# Reshaping a minibinder against an SSO6904 domain protein

The starting design is a 64-residue minibinder that lays two helices against a helical face of its target, a calcium binding protein SSO6904 domain-containing protein from Sulfolobaceae.

Target: MSVLDQEEFVELRKLKSKVNLKEVEQILSELEMEVRKSNNPRTSLIFIYANHMDSVRKSKELYSLIGTIVEKYSPKIGIENVRELILNSLS

Starting binder: MNKNKMTEEEIIELLEIAYKLARKYDRKKYFDTAVDYLEFQGGMSKEEAEKKADEVWKELDKQQ

In silico complex, binder last:
């Protein structure tokens, strides 16, 4: 069963019509950079959420799901692949 | 759907990470972010998350 069939990605695709994709793309690019620097997805998520607090709070369901996906799958397949899967699910 | 609550150990670890960032950058910002994280990904109510974050950070303050 592919990663894209997992519950988190199924739920992510349901939010597709509600997202500002350009904003998500920018936030995920910054997150990827932070994960590469820190090698710690949780620390990086906390840092990125803090610096984008208004956007995250405006779209709580979306960023909760993104955060869960990043934490769960970044150790398994790398942040670069996670970013691509998230953006493809939302486009 | 039963969202898994974070374990006590995971909650403390998260709050310690946020505390270190708070000391380096901005205490209120990272307190609020940690509370958000516990709500959004940890399955806690806002009240539970605030209480827990305050308890842990008060203890960390004593260790300074």
């Amino acid at each position: 069963m592919s990663v894209l069939d997992q519950e988190e990605f199924v739920e992510l695709r349901k939010l597709k019509s509600k997202v500002n994709l350009k904003e998500v793309e920018q936030i995920l690019s910054e997150l990827e950079m932070e994960v590469r620097k820190s090698n710690n997805p949780r620390t990086s998520l906390i840092f990125i959420y803090a610096n984008h607090m208004d956007s995250v709070r405006k779209s709580k369901e979306l960023y909760s799901l993104i955060g869960t996906i990043v934490e769960k799958y970044s150790p398994k397949i790398g942040i670069e692949n996670v970013r691509e899967l998230i953006l493809n699910s939302l486009s | 759907m039963n969202k898994n609550k974070m374990t006590e150990e995971e909650i403390i670890e998260l709050l310690e990470i946020a505390y270190k960032l708070a000391r380096k950058y901005d205490r209120k910002k990272y307190f609020d972010t940690a509370v958000d994280y516990l709500e959004f990904q940890g399955g806690m109510s806002k009240e539970e998350a605030e209480k827990k974050a305050d308890e842990v950070w008060k203890e960390l303050d004593k260790q300074q």

The binder's first helix covers target I46 and F47, and its E13 forms a salt bridge with target R42. The second helix runs past target A50 toward G67, with binder Y37 hydrogen-bonding to target R42 and E71.

All structures and outcomes here are computed, not measured. Each trial makes one or more swaps in the parent, the best binder so far.

## Trial 1

How does D to E at position 36 alter the interaction? It is predicted to be greatly diminished, so the parent stays. The longer acid keeps the salt bridge to target R57 and reaches M53, but binder T33 loses target Y49, and binder Q41 shifts from target G67 to S64. The extra length may unsettle the second helix.

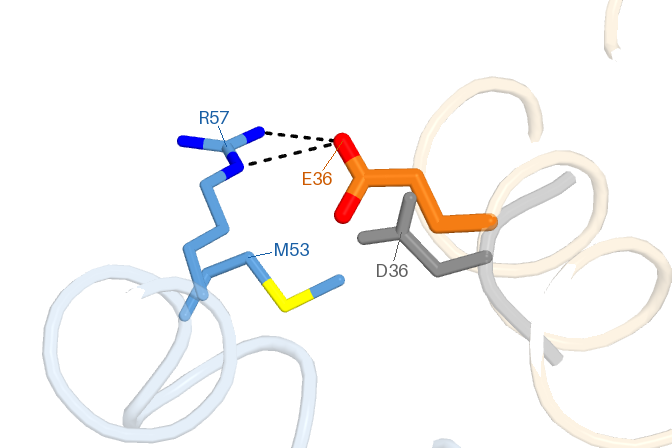
D to E at position 36, with the old side chain gray, the new one orange, and target M53 and R57 blue. Only one of the repeated predictions is pictured each time, with dashes for its possible hydrogen bonds; the text counts only contacts that most of the models share.

## Trial 2

What is the expected effect of M to N at position 1, K to F at 29 and D to Q at 36? Binding is expected to diminish, and the swaps are dropped. The binder sits differently: residue 29 leaves target A50 and N51 for R42, while residue 36 loses its salt bridge. No single swap can be blamed.

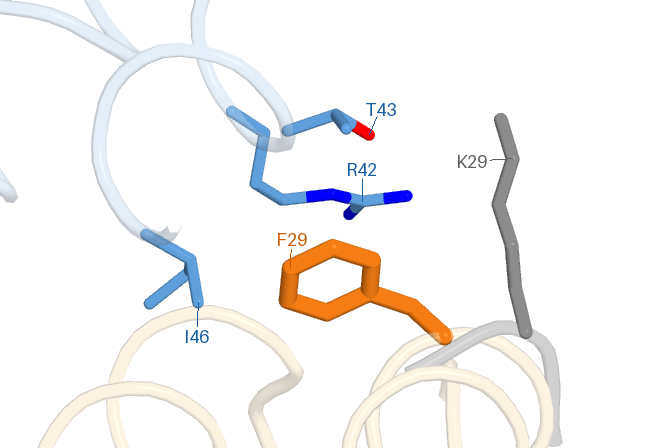
K to F at position 29 near target R42, T43 and I46, with the old binder overlaid on the new pose.

## Trial 3

Do T to V at position 33, F to Y at 40 and Q to Y at 41 weaken binding? Yes, greatly, in the prediction. The parent's residues touch a stretch from target I46 to G67, but the variant cannot be placed reliably. Added bulk may crowd this face.

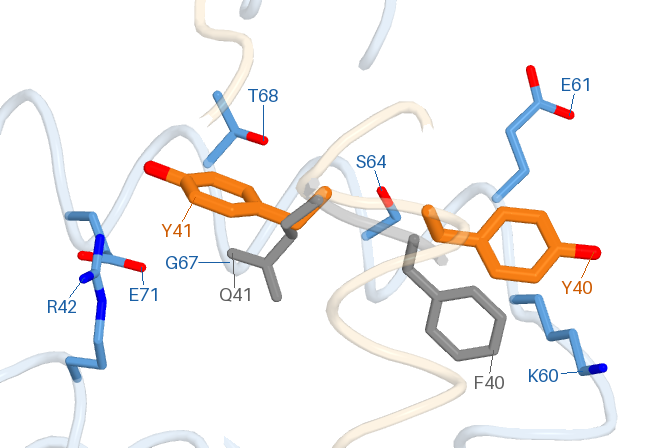
Q to Y at position 41 and F to Y at 40, near target K60, S64 and G67.

## Trial 4

How does M to P at position 1 alter the interaction? It is predicted to be enhanced, and this variant becomes the parent. Either loop residue only grazes target E7, and binder Y37 loses its packing on target Y49. The contacts do not explain the gain.

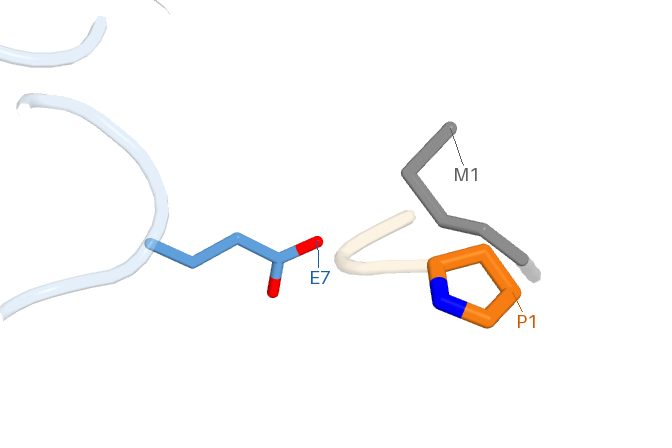
M to P at position 1, near target E7.

## Trial 5

What should Y to M at position 37 do to binding? A large loss is expected, so tyrosine stays. Its hydroxyl hydrogen-bonds to target R42 and E71 in the parent. Methionine has neither hydroxyl nor ring, which may be why no dependable pose emerges in this background.

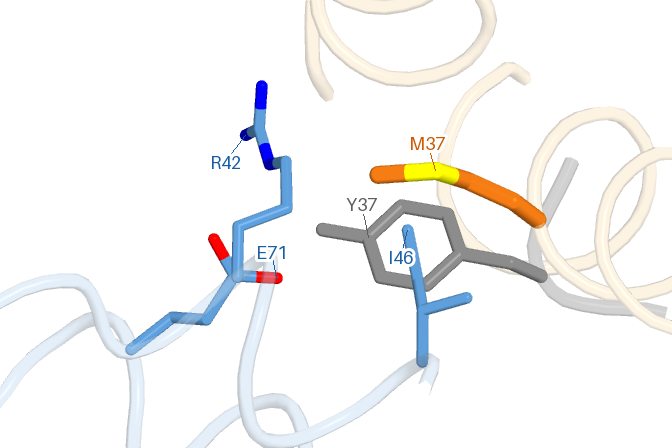
Y to M at position 37, overlaid on the earlier pose, near target R42, I46 and E71.

## Trial 6

Does Y to V at position 30 weaken binding? Yes, predicted binding falls sharply. Tyrosine covers target I46, F47 and A50, whereas the variant's placement is uncertain. Valine is probably too short to span this hydrophobic patch.

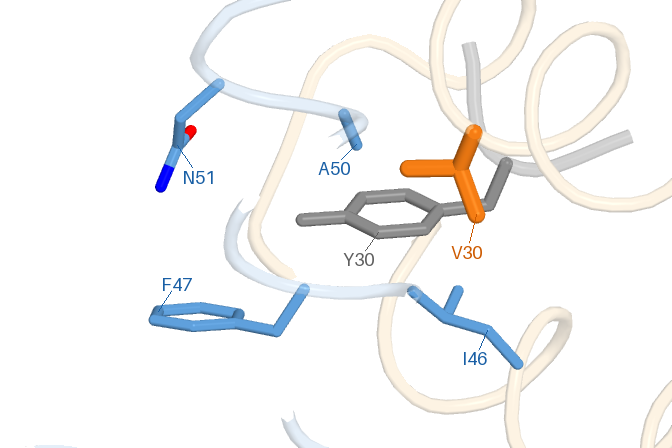
Y to V at position 30, near target I46, F47 and A50.

## Trial 7

How do I to H at position 17, Y to V at 25 and K to F at 29 alter the interaction? The modelled interaction is much diminished. The old residues touch target T43, I46, F47 and A50, and the variant finds no convincing fit. Poorer hydrophobic cover is plausible, but the swaps' effects cannot be separated.

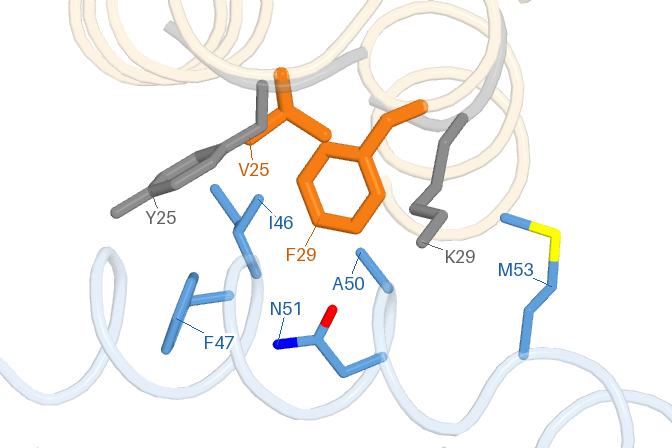
K to F at position 29 and Y to V at 25, overlaid on the earlier pose, near target F47 and A50.

## Trial 8

What effect is expected from D to W at position 32? Binding is expected to diminish, so aspartate stays. It rests against target M53, while tryptophan only brushes target R57. The large ring apparently finds nowhere to bury itself.

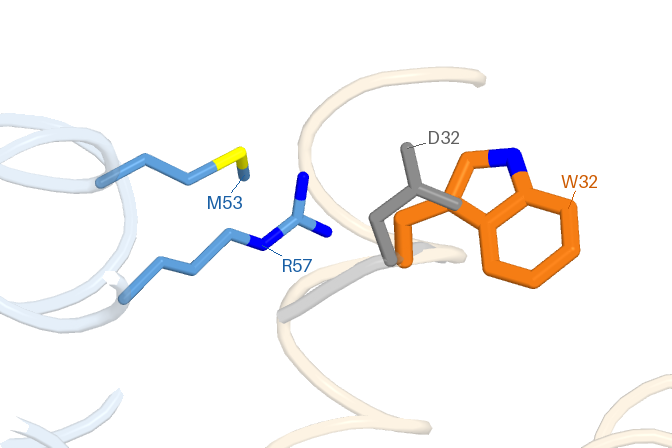
D to W at position 32, near target M53 and R57.

## Trial 9

Do T to Y at position 33, Y to H at 37 and Q to L at 41 weaken binding? Yes, the computed loss is large. The parent's contacts with target R42, I46, A50, G67 and E71 give way to an uncertain pose. Tyrosine may overfill the threonine's space, though the other swaps could matter as much.

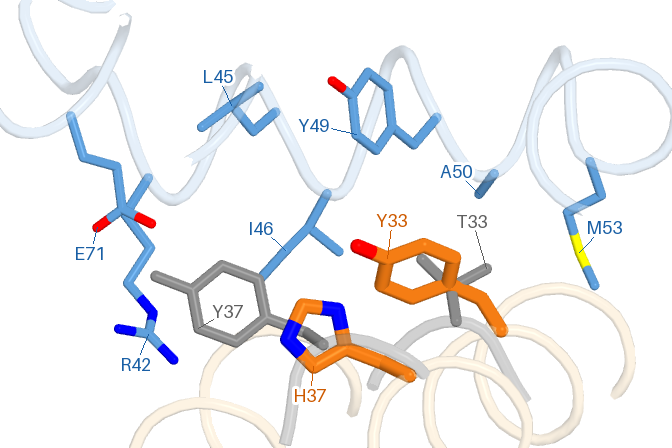
T to Y at position 33 and Y to H at 37, near target I46, A50 and E71.

## Trial 10

How does L to V at position 14 alter the interaction? The model has it enhanced, making this the new parent. Leucine touches target R42 and I46, while the smaller valine touches only R42. That lost contact offers no clear reason for the improvement.

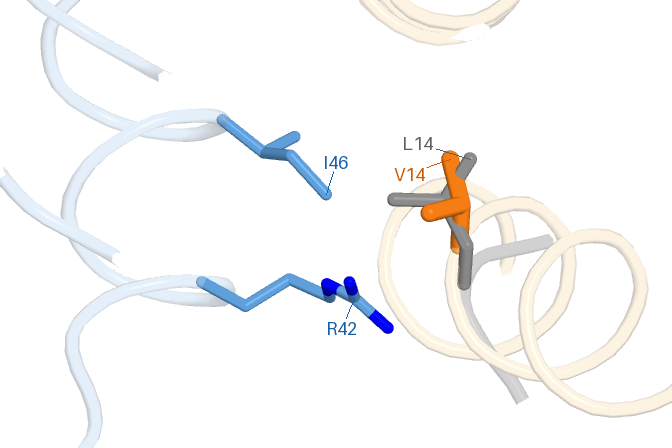
L to V at position 14, near target R42 and I46.

## Trial 11

What is the expected effect of D to M at position 36, Y to M at 37 and Q to D at 41? Little change is expected, and the parent stays. Residue 36 trades its salt bridge for packing on target M53 and V56. Residue 37 keeps target I46 but loses its hydrogen bonds, while residue 41 gains one to target S64. Since methionine at 37 fares badly alone in an earlier parent, its companions may be compensating.

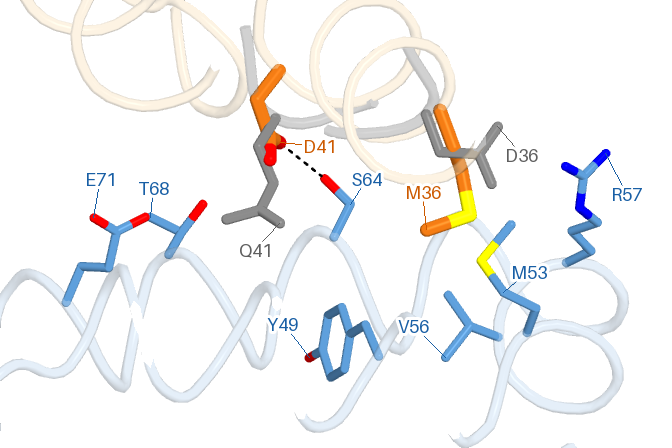
Q to D at position 41 and D to M at 36, near target M53, V56 and S64.

## Trial 12

Do K to L at position 29, Y to F at 30 and D to S at 36 weaken binding? Yes, it is predicted to be far weaker. The swaps remove the groups that bond to target N51 and R57, along with the tyrosine hydroxyl, and no trustworthy pose remains. Any of these polar losses could contribute.

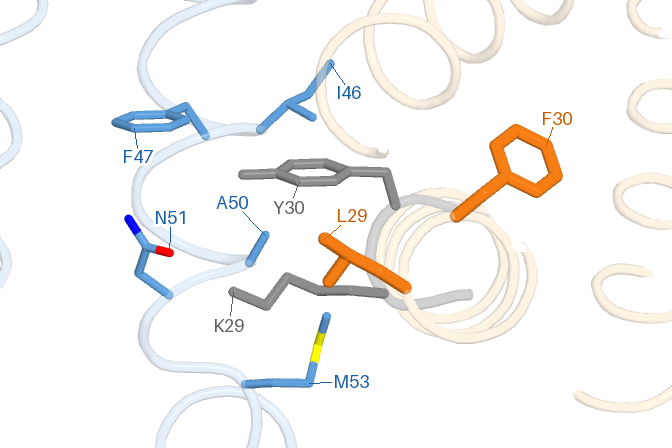
Y to F at position 30 and K to L at 29, near target F47, A50 and N51.

## Trial 13

How does F to M at position 40 alter the interaction? It leaves the predicted interaction about the same, so the parent stays. Phenylalanine leans on target K60, while flexible methionine reaches target Y49, V56, Y63 and S64. The backbone hydrogen bond to S64 survives. Binder L21 loses target F47, perhaps offsetting the broader packing.

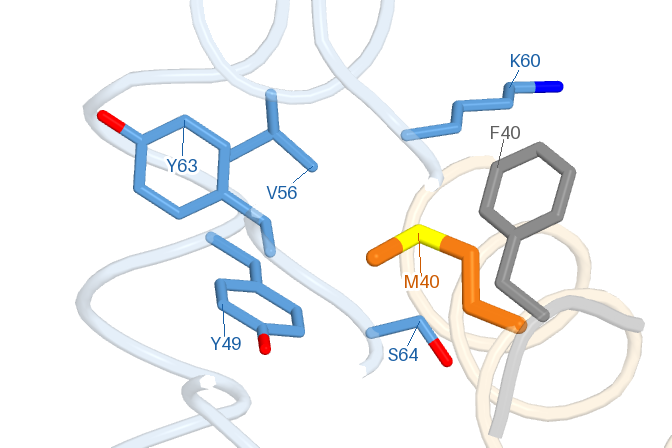
F to M at position 40, near target Y49, V56 and Y63.

## Trial 14

What should L to A at position 15, D to M at 36 and F to M at 40 do to binding? They are expected to enhance it, and all three enter the parent. Binder M36 exchanges the salt bridge with target R57 for packing on M53 and V56. Binder M40 spreads over target Y49, V56, K60, Y63 and S64, while residue 15 makes no lasting contact before or after.

Elsewhere, binder E10 pairs with target R42, though some packing is lost, including binder Y30 on target I46. The methionines, a helical turn apart, may form a shared hydrophobic surface, but no swap earns the credit alone.

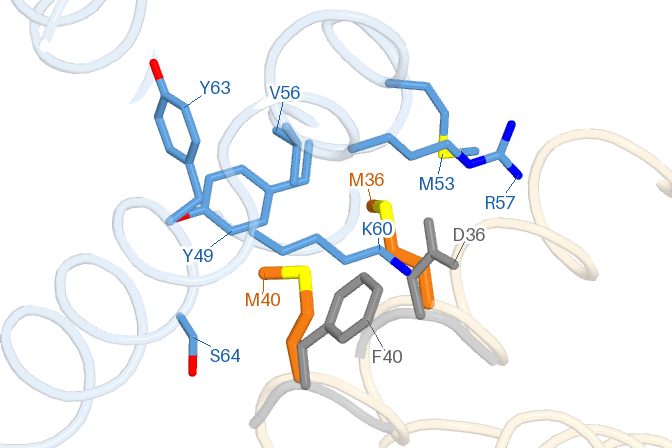
F to M at position 40 and D to M at 36, near target Y49, M53, V56 and Y63.

## Trial 15

Does Y to R at position 30 weaken binding? Yes, a steep drop is predicted. Tyrosine lies on target F47 and A50, but arginine holds no stable contact, and neighbouring binder K29 and T33 lose packing too. A flexible, charged side chain seems poorly suited to this nonpolar patch.

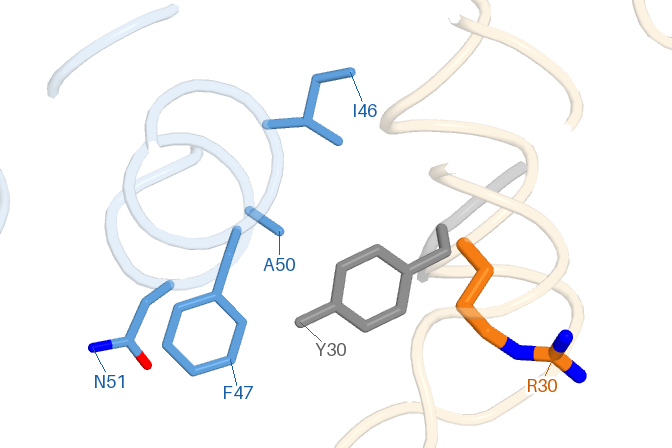
Y to R at position 30, near target I46, F47 and A50.

## Trial 16

How do K to R at position 29, D to E at 32 and Y to M at 37 alter the interaction? The computed interaction is greatly diminished. In the parent, residue 29 hydrogen-bonds to target N51, and residue 37 bonds to target E71 while lying on L45, I46 and Y49. The variant has no reliable placement. Losing tyrosine is a likely contributor, though it is not isolated here.

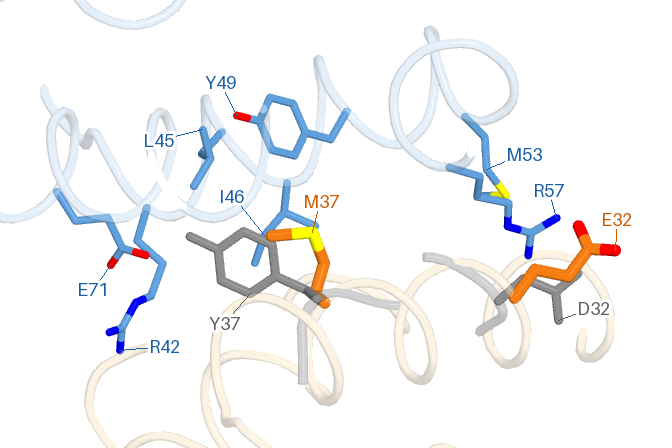
Y to M at position 37 and D to E at 32, near target Y49, M53 and E71.

## Trial 17

What effect is expected from E to R at position 10, E to W at 13 and Y to N at 30? Binding is expected to diminish greatly. Both acids that pair with target R42 disappear, as does the ring over target F47 and A50. Either loss could explain why the pose becomes uncertain.

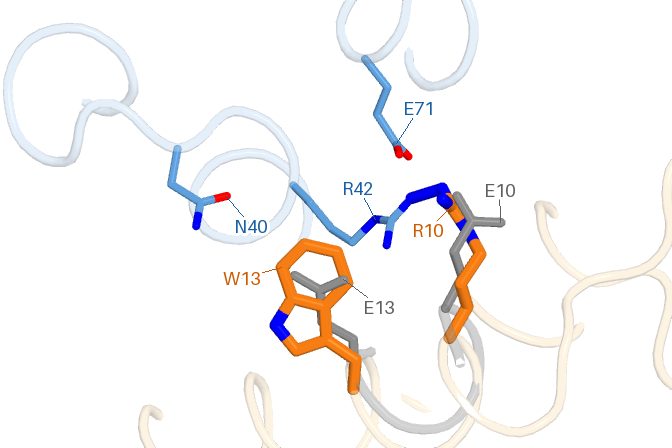
E to R at position 10 and E to W at 13, near target N40, R42 and E71.

## Trial 18

Does Y to F at position 25 weaken binding? No, predicted binding looks about the same, and the parent stays. Both rings rest on target F47, suggesting that the hydroxyl adds little.

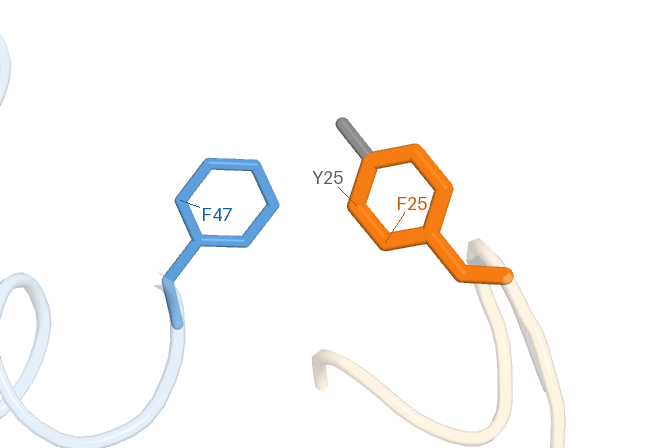
Y to F at position 25, near target F47.

## What the target wants

The best design comes from trial 14 and is predicted to bind far better than the start. It carries M to P at position 1, L to V at 14, L to A at 15, D to M at 36 and F to M at 40.

Final binder: PNKNKMTEEEIIEVAEIAYKLARKYDRKKYFDTAVMYLEMQGGMSKEEAEKKADEVWKELDKQQ

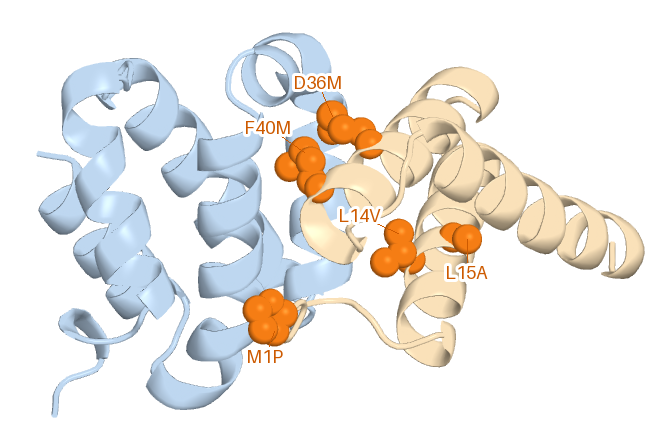
The final complex, with the target pale blue, the binder pale orange and the side chains that differ from the start as orange spheres.

The predictions favor hydrophobic cover over target I46, F47 and A50. In the best binder this comes from I17, L21, a small T33, an aromatic ring at 25 and especially Y30, whose every replacement accompanies a large loss. They also favor binder Y37, which combines packing with a hydrogen bond to target E71, and methionines at 36 and 40 around target V56, a pair tested only alongside binder A15.

Polar contacts border this core: binder E10 and E13 meet target R42, binder K29 meets target N51, binder E39 meets target K60, and binder Q41 meets target S64 and T68.

The predictions disfavor valine or arginine at binder position 30, tryptophan at 32, glutamate at 36, and methionine at 37 as a lone swap.